# Substitutions in a minibinder against a bacterial four helix bundle protein

The target was a four helix bundle protein from bacteria.

Target sequence: MKVKKFEDLDSWKKARELANMIYQLTNQEKFKKDFRLSGQIRDAGGSAMHNIAKGFDAGSDAEFIRFLKISRRSASEVQSQLYLAMDQQYITLTQLQGAYEKATEVKRLINGLITYLRKTKK

Starting binder sequence: MSKEEIKQAIPQALFNGDVEAVVKALKYLMKYEGASEEDKQKLEAIYAALKNTDPDDDEKNEKYFSQLIDLAMKFLKQ

Predicted complex (target, then binder):
Amino acid sequence: MKVKKFEDLDSWKKARELANMIYQLTNQEKFKKDFRLSGQIRDAGGSAMHNIAKGFDAGSDAEFIRFLKISRRSASEVQSQLYLAMDQQYITLTQLQGAYEKATEVKRLINGLITYLRKTKK
Amino acid sequence: MSKEEIKQAIPQALFNGDVEAVVKALKYLMKYEGASEEDKQKLEAIYAALKNTDPDDDEKNEKYFSQLIDLAMKFLKQ
């Protein structure tokens, strides 16, 4: 079985990519000076990544699902905050679309994993 | 890739929630098993439904991914 640790999960790998994209965007000249928004979106990006790891190691499928839902909500928060960042002209539309699509990919992987855990109950 | 290797890959792809990987592997398994045209069409319909579903629509995502699991399990049992 290839999934032995949270690093093996595609959802975690893609959430890590999202978190890294968020850090790259928030280091741009105007964005980094807005400490509140840059801090908030970094927290949401990190939460999307870290809650998958916490859930994997939580010890039960029910707890894993609970943390996966938190991660999915955090990905949605990132998507919402990307619009605010674009409205402030911190990022371009292209940058928004790229990070938004990455967050969508994370949500889809989480959805499949939640369904699998509910259906197999292991 | 052998039939047995495909059968081992499908459960891991399901656990990863990776629709693309599941569909790809299941298409190979259906070819080995001589799947009916009905089952092949069912797989394509499920795949299209998952691609077109809003990722925030919990009910539809659960419904269609469950259908994918059921179809995969049918061929894993053979």
């Amino acid at each position: 079985m290839k999934v032995k640790k949270f690093e093996d999960l595609d959802s975690w790998k893609k959430a890590r990519e999202l978190a890294n994209m968020i850090y790259q965007l928030t280091n741009q000249e105007k964005f980094k000076k807005d400490f509140r928004l840059s801090g908030q979106i970094r927290d949401a990006g990190g939460s999307a990544m870290h809650n998958i790891a916490k859930g994997f190691d939580a010890g039960s499928d029910a707890e894993f699902i609970r943390f996966l839902k938190i991660s999915r909500r955090s990905a949605s928060e990132v998507q919402s905050q990307l619009y605010l960042a674009m409205d402030q002209q911190y990022i371009t539309l292209t940058q928004l679309q790229g990070a938004y699509e990455k967050a969508t990919e994370v949500k889809r992987l989480i959805n499949g994993l939640i369904t699998y855990l509910r259906k197999t109950k292991k | 890739m052998s039939k047995e290797e495909i059968k081992q890959a499908i459960p891991q792809a399901l656990f990863n929630g990776d629709v693309e990987a599941v569909v790809k592997a299941l298409k190979y398994l259906m070819k080995y098993e001589g799947a009916s045209e009905e089952d092949k069409q069912k797989l394509e319909a499920i795949y299209a439904a998952l691609k077109n579903t809003d990722p925030d629509d919990d009910e539809k995502n659960e419904k269609y991914f469950s259908q994918l699991i059921d179809l995969a399990m049918k061929f894993l049992k053979q």

Every structure and binding effect described here was predicted by computation, not measured.

## 1. D18F and P55Q

D18F with P55Q left the binder's predicted hold far looser than that of the starting design, the first parent. Binder D18 had sat near the like-charged target D10, while P55 had touched target K107 and R108 and made a backbone hydrogen bond to N111. The candidate had no reliable pose to explain the loss and was dropped.

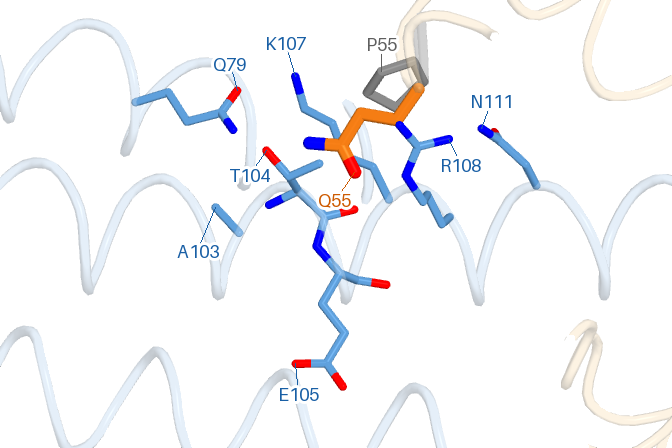
P55Q laid onto the parent's pose near target K107, R108 and N111, with the old side chain gray, the new orange and target residues blue. Each close-up shows one of several predicted models, with close polar atoms joined by dashes; some don't hold up in repeat predictions, and the text doesn't count them.

## 2. L14K

L14K rendered the binder far less potent in predicted binding. In the parent, L14 of helix 1 lay against target Y116. No dependable pose emerged, but a charged lysine plausibly suited that aromatic neighbour poorly. Leucine stayed.

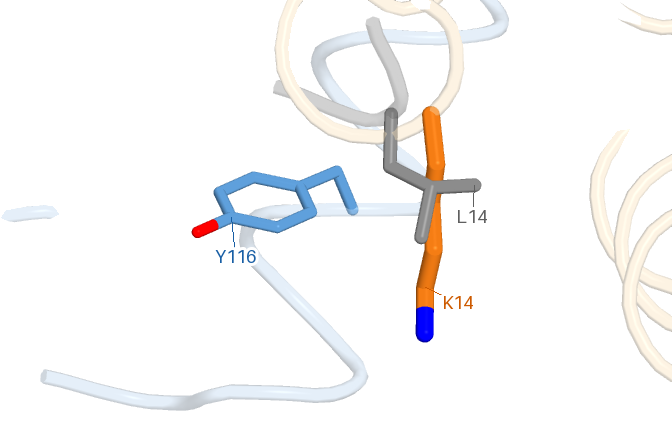
L14K beside target Y116.

## 3. L14W and F65N

The L14W, F65N candidate was expected to bind more weakly than the parent. Tryptophan kept target Y116 and reached K119, while asparagine in helix 4 kept target T115 but lost G112. Despite gains elsewhere, binder F15 also lost target L9 and L113, and binder I69 lost target Y116. Poorer hydrophobic packing was a likely cause, and neither substitution was kept.

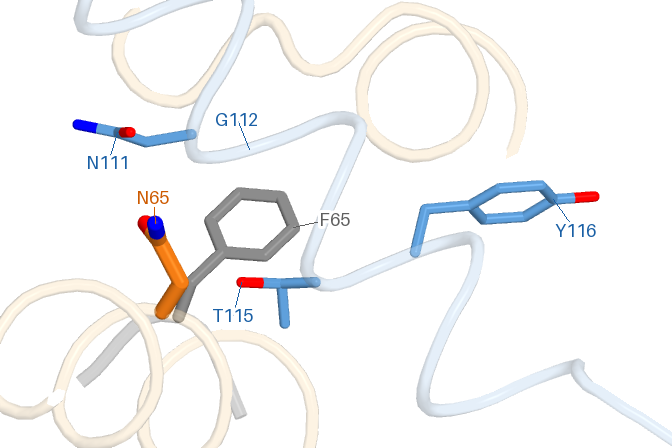
F65N near target N111, G112, T115 and Y116.

## 4. L14I, N16S and D56A

Together, L14I, N16S and D56A left the modelled hold much looser. The parent's L14 had touched target Y116, its N16 had hydrogen-bonded to the target D10 backbone, and its D56 had formed a salt bridge with target K107. No trustworthy pose showed which change mattered, and the parent stood.

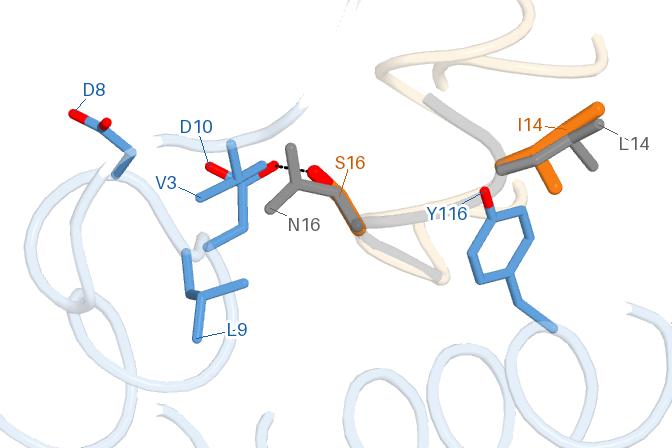
N16S and L14I with target L9, D10 and Y116.

## 5. N16Q

N16Q made the binder more potent in predicted binding. In helix 1, glutamine preserved asparagine's contact with target D10 and the hydrogen bond to its backbone, while adding a bond to the target D8 backbone and packing against L9. The extra methylene probably gave the same neutral amide a better reach. This candidate became the parent.

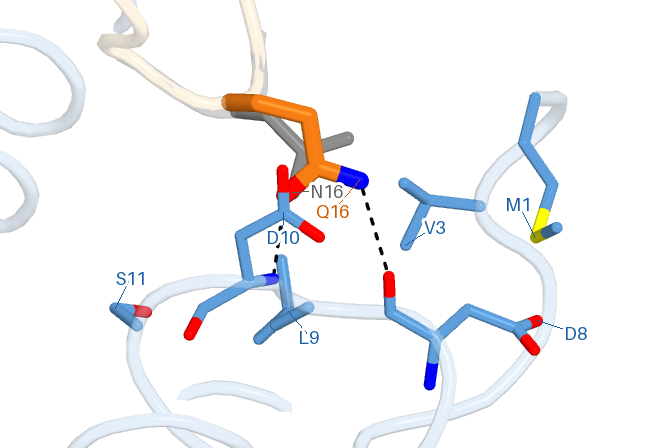
N16Q beside target D8, L9 and D10.

## 6. I69S

The I69S candidate was expected to bind far more weakly than the new parent. From helix 4, isoleucine had rested against target T115, Y116 and K119, whereas serine reached only K119. The small polar side chain apparently could not cover this patch, and I69 was retained.

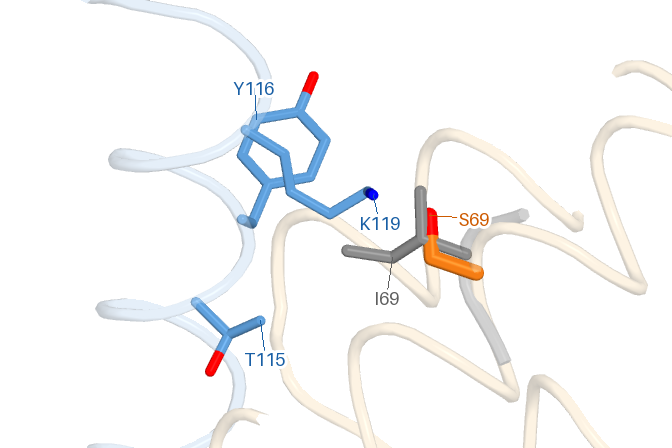
I69S facing target T115, Y116 and K119.

## 7. F15Y and D58Y

F15Y with D58Y left the computed hold tighter than the parent's. In helix 1, Y15 kept phenylalanine's contacts with target V3, L9, L113 and Y116. In helix 4, Y58 traded a salt bridge with target R72 for packing against it, an arrangement common between aromatic rings and arginine. Binder E62 also gained contact with target T115. Neither substitution could be credited alone, and both were carried forward.

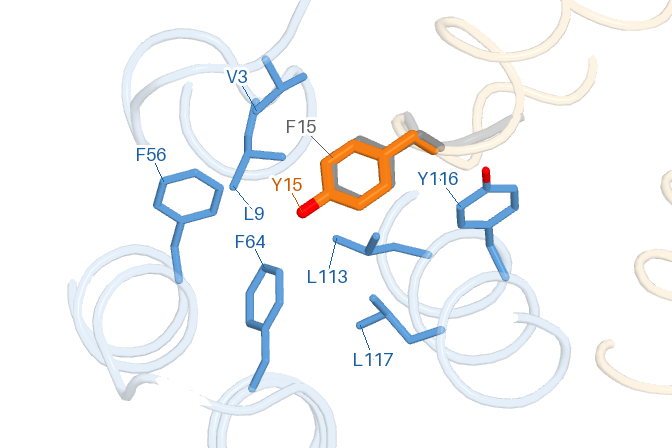
F15Y among target V3, L9, L113 and Y116.

## 8. Y15I and P55Q

Y15I and P55Q were predicted to render the binder far less potent. Isoleucine held on to target V3 and Y116 but lost L9 and L113, suggesting that it lacked the ring's reach. In the loop, Q55 still touched target R108 but lost the backbone hydrogen bond to N111, and binder D56 lost its salt bridge to target K107. The pair was discarded.

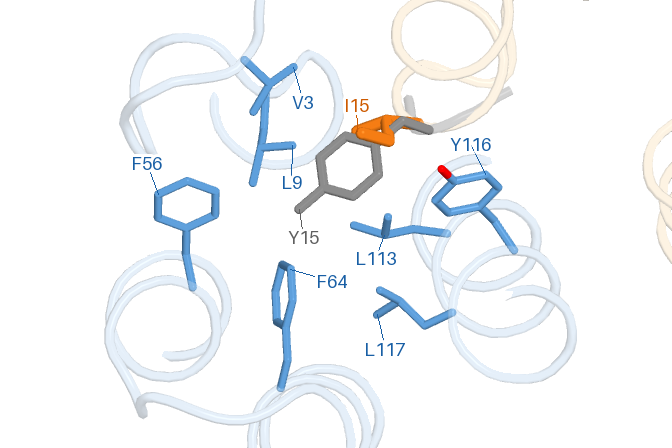
Y15I among target V3, L9, L113 and Y116.

## 9. S66A

The S66A candidate was expected to bind about as tightly as the parent. Serine in helix 4 had leaned on target K119, while alanine only grazed target T115 and K119. The serine contact therefore seemed to contribute little. The parent was unchanged.

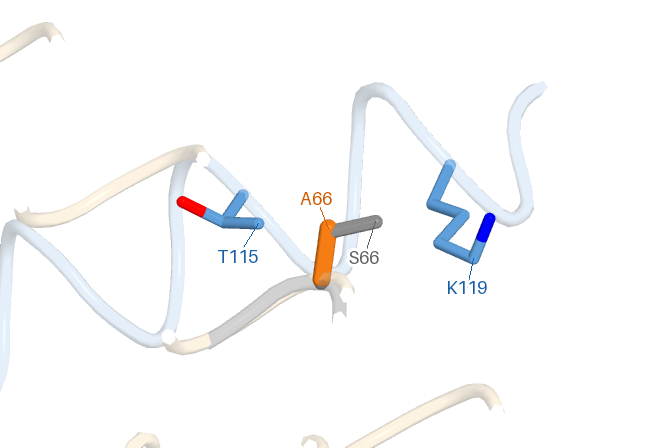
S66A near target T115 and K119.

## 10. T53R and D56E

T53R with D56E left the predicted hold far looser. Loop residue T53 had only brushed target R108; arginine packed and hydrogen-bonded there, but brought like charges together. Binder E56 kept the salt bridge to target K107 and added a hydrogen bond to S76. Repulsion may have outweighed these gains, along with lost packing of binder P55 against target R108 and binder E62 against target T115. Neither substitution was kept.

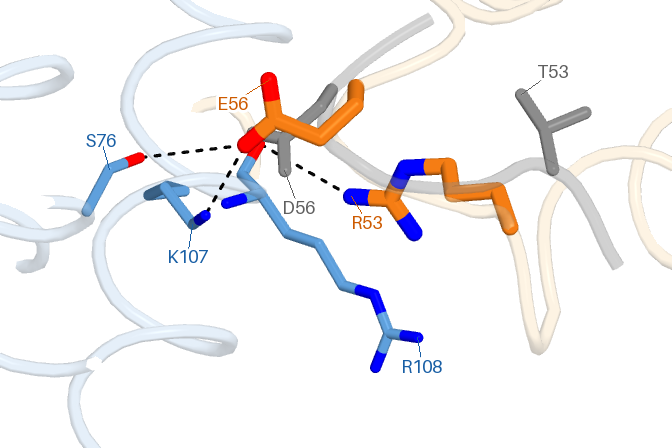
D56E and T53R with target S76, K107 and R108.

## 11. P55A, F65Y and M73F

P55A, F65Y and M73F together rendered the binder more potent in modelled binding. Alanine preserved proline's contacts with target R108 and N111, and tyrosine preserved phenylalanine's with target G112 and T115. In helix 4, F73 reached target T120, where methionine had made no lasting contact. That added packing was a plausible contributor, although no substitution was isolated. This candidate became the parent.

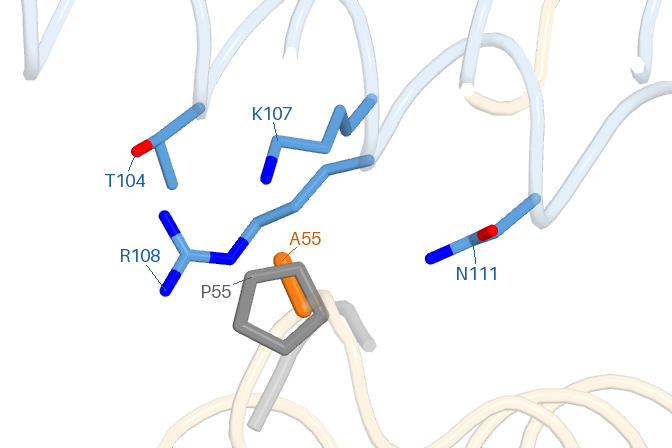
P55A near target T104, K107, R108 and N111.

## 12. F73W

The F73W candidate was expected to bind about as tightly as its parent. Tryptophan kept the contact with target T120 and added K119, but the larger ring brought no evident benefit, suggesting that phenylalanine already covered the useful surface. F73 stayed.

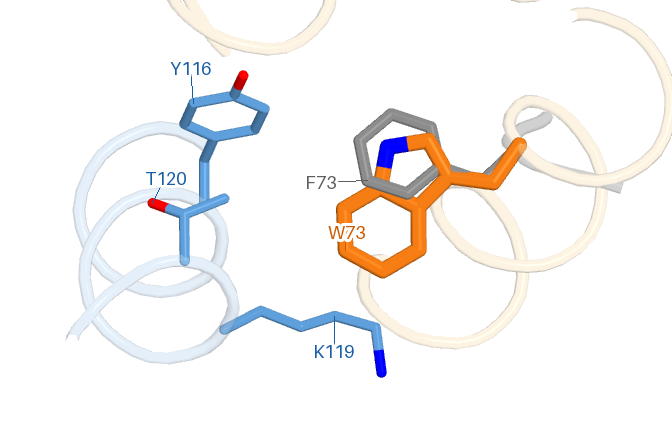
F73W beside target Y116, K119 and T120.

## 13. A55K

A55K left the computed hold much looser. Lysine still touched target R108, but placed a positive charge beside it and lost the backbone hydrogen bond to target N111. Binder D56 lost its salt bridge to target K107, and binder Y58 shifted from target R72 to K107. Charge or bulk probably unsettled the loop, and alanine was retained.

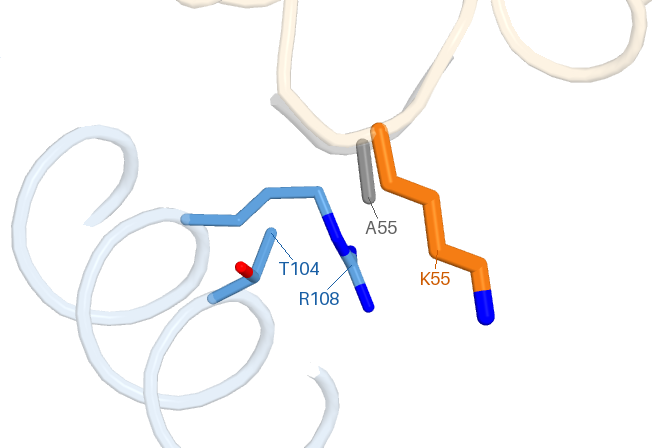
A55K near target T104 and R108, with the parent laid onto the new pose.

## 14. A55P, I69N and D70P

A55P, I69N and D70P made the binder far less potent in predicted binding. The restored P55 made the same contacts as alanine, which pointed toward the helix 4 changes. N69 lost target T115 and Y116 and scarcely reached K119, while P70 gave up the salt bridge to target K119. Proline may also have distorted the helix, since binder S66 lost its hydrogen bond to target K119 and binder F73 left target T120. The candidate was dropped.

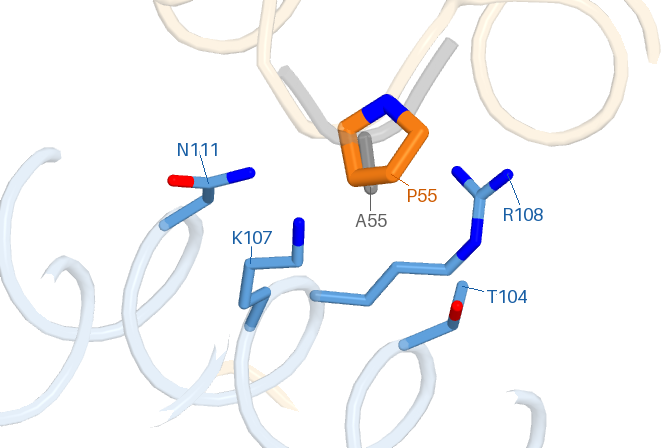
A55P near target T104, K107, R108 and N111.

## 15. Q8E

With Q8E, the binder was expected to bind about as tightly as the parent. Neither side chain at this helix 1 position made a persistent target contact, which probably explained why the added charge mattered little. Q8 remained.

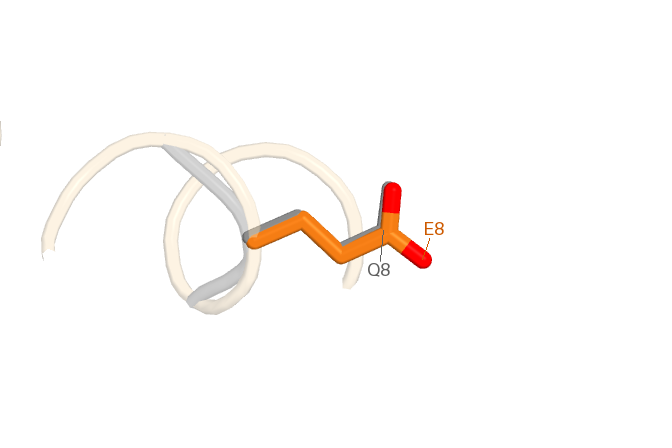
Q8E, with no target residue close enough to be drawn.

## 16. Q16D, E62Q and F73L

Q16D, E62Q and F73L left the predicted hold looser. Aspartate lost the hydrogen bonds to the target D8 and D10 backbone and set a negative charge near D10. In helix 4, Q62 exchanged the salt bridge with target R118 for a hydrogen bond, and L73 no longer reached target T120. Any of these could have contributed, and none was kept.

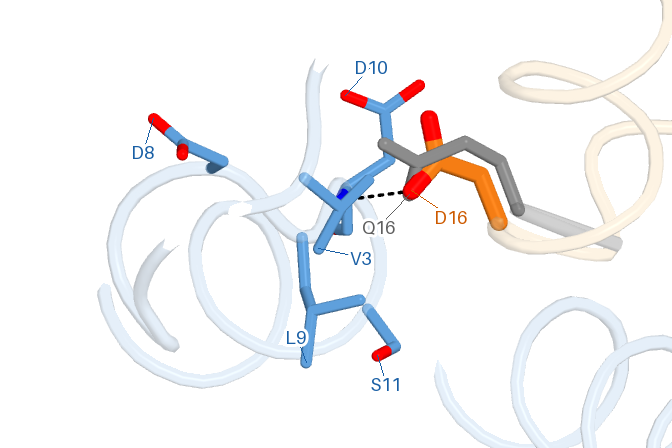
Q16D beside target D8, L9 and D10.

## 17. D56Q, I69N and F73Q

D56Q, I69N and F73Q were computed to render the binder less potent. Q56 replaced the salt bridge to target K107 with a hydrogen bond, N69 kept target K119 but lost T115 and Y116, and Q73 lost target T120. The result fitted a preference for nonpolar side chains along this part of helix 4, though the effects were not separated. The parent stood.

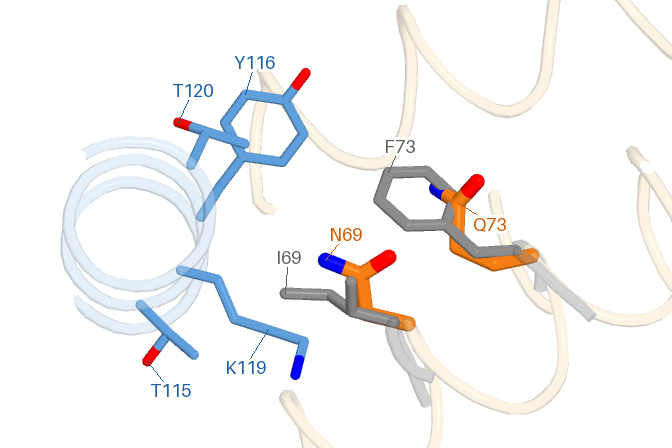
I69N and F73Q with target T115, Y116, K119 and T120.

## 18. Q16R and E62N

The Q16R, E62N candidate was expected to bind far more weakly. Arginine formed a salt bridge with target D10 and touched V3, but gave up glutamine's hydrogen bonds to the target backbone. N62 hydrogen-bonded to target T115 and lost the salt bridge to R118. The new charge pair apparently did not repay the combined losses, and both substitutions were discarded.

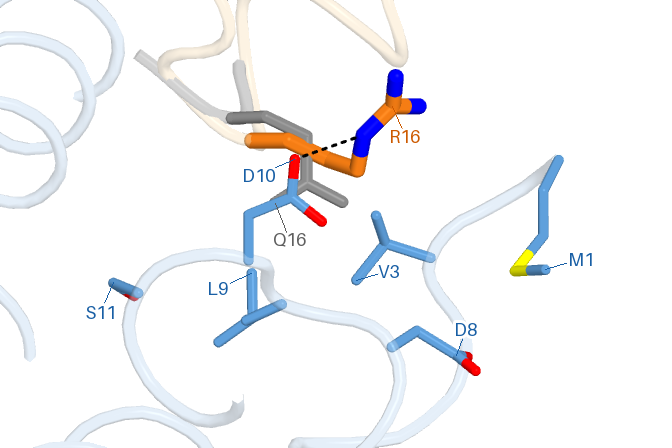
Q16R near target V3, D8, L9 and D10.

## 19. Y15H and E62I

Y15H with E62I left the modelled hold far looser. The parent's Y15 had nestled among target V3, L9, L113 and Y116, and its E62 had touched target T115 and paired with R118. A smaller, more polar ring and a missing charge might both have hurt, but no credible pose was available to confirm this. Neither was kept.

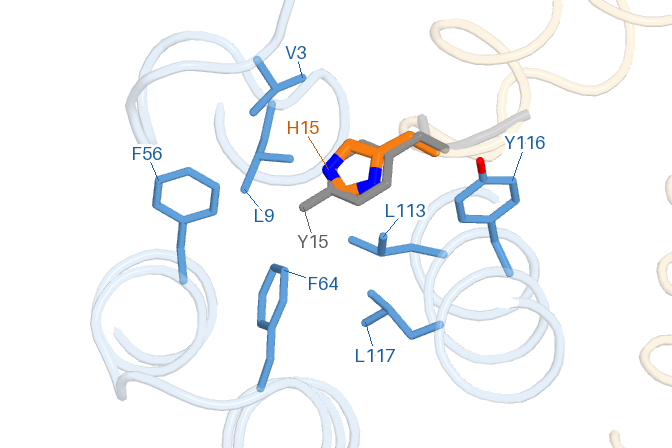
Y15H laid onto the parent's pose among target V3, L9, L113 and Y116.

## The final design and the target's preferences

Candidate 11 was the best design, carrying F15Y, N16Q, P55A, D58Y, F65Y and M73F. It was predicted to bind far better than the starting design, with a confidently modelled interface.

Final binder sequence: MSKEEIKQAIPQALYQGDVEAVVKALKYLMKYEGASEEDKQKLEAIYAALKNTDADDYEKNEKYYSQLIDLAFKFLKQ

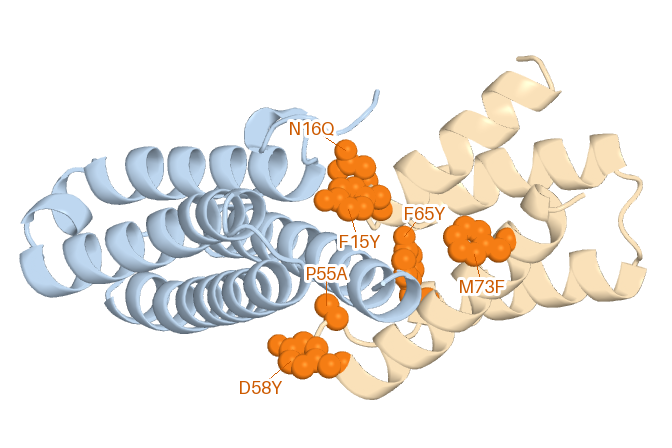
The final complex, with the target pale blue, the binder pale orange and side chains that differ from the start as orange spheres.

The predictions favored hydrophobic coverage around target Y116: leucine at binder position 14, phenylalanine or tyrosine at 15 reaching target L9 and L113, and isoleucine at 69. Single substitutions supported positions 14 and 69, while the case for 15 rested on combined ones. Aromatic rings at binder positions 65 and 73 extended this surface over target G112, T115 and T120, though tryptophan at 73 offered nothing more.

Around that core, they favored glutamine at binder position 16 for hydrogen bonds to the target backbone, the only improvement traced to a single substitution. The best design also kept a compact residue at 55 beside target R108, tyrosine at 58 against target R72, and acidic side chains at 56, 62 and 70 paired with target K107, R118 and K119, respectively.

The predictions disfavored lysine at binder position 14, small polar residues at 69, and positive charge beside target R108. On less direct evidence, they also argued against either charge at binder position 16, glutamine at 55 and proline at 70 within helix 4.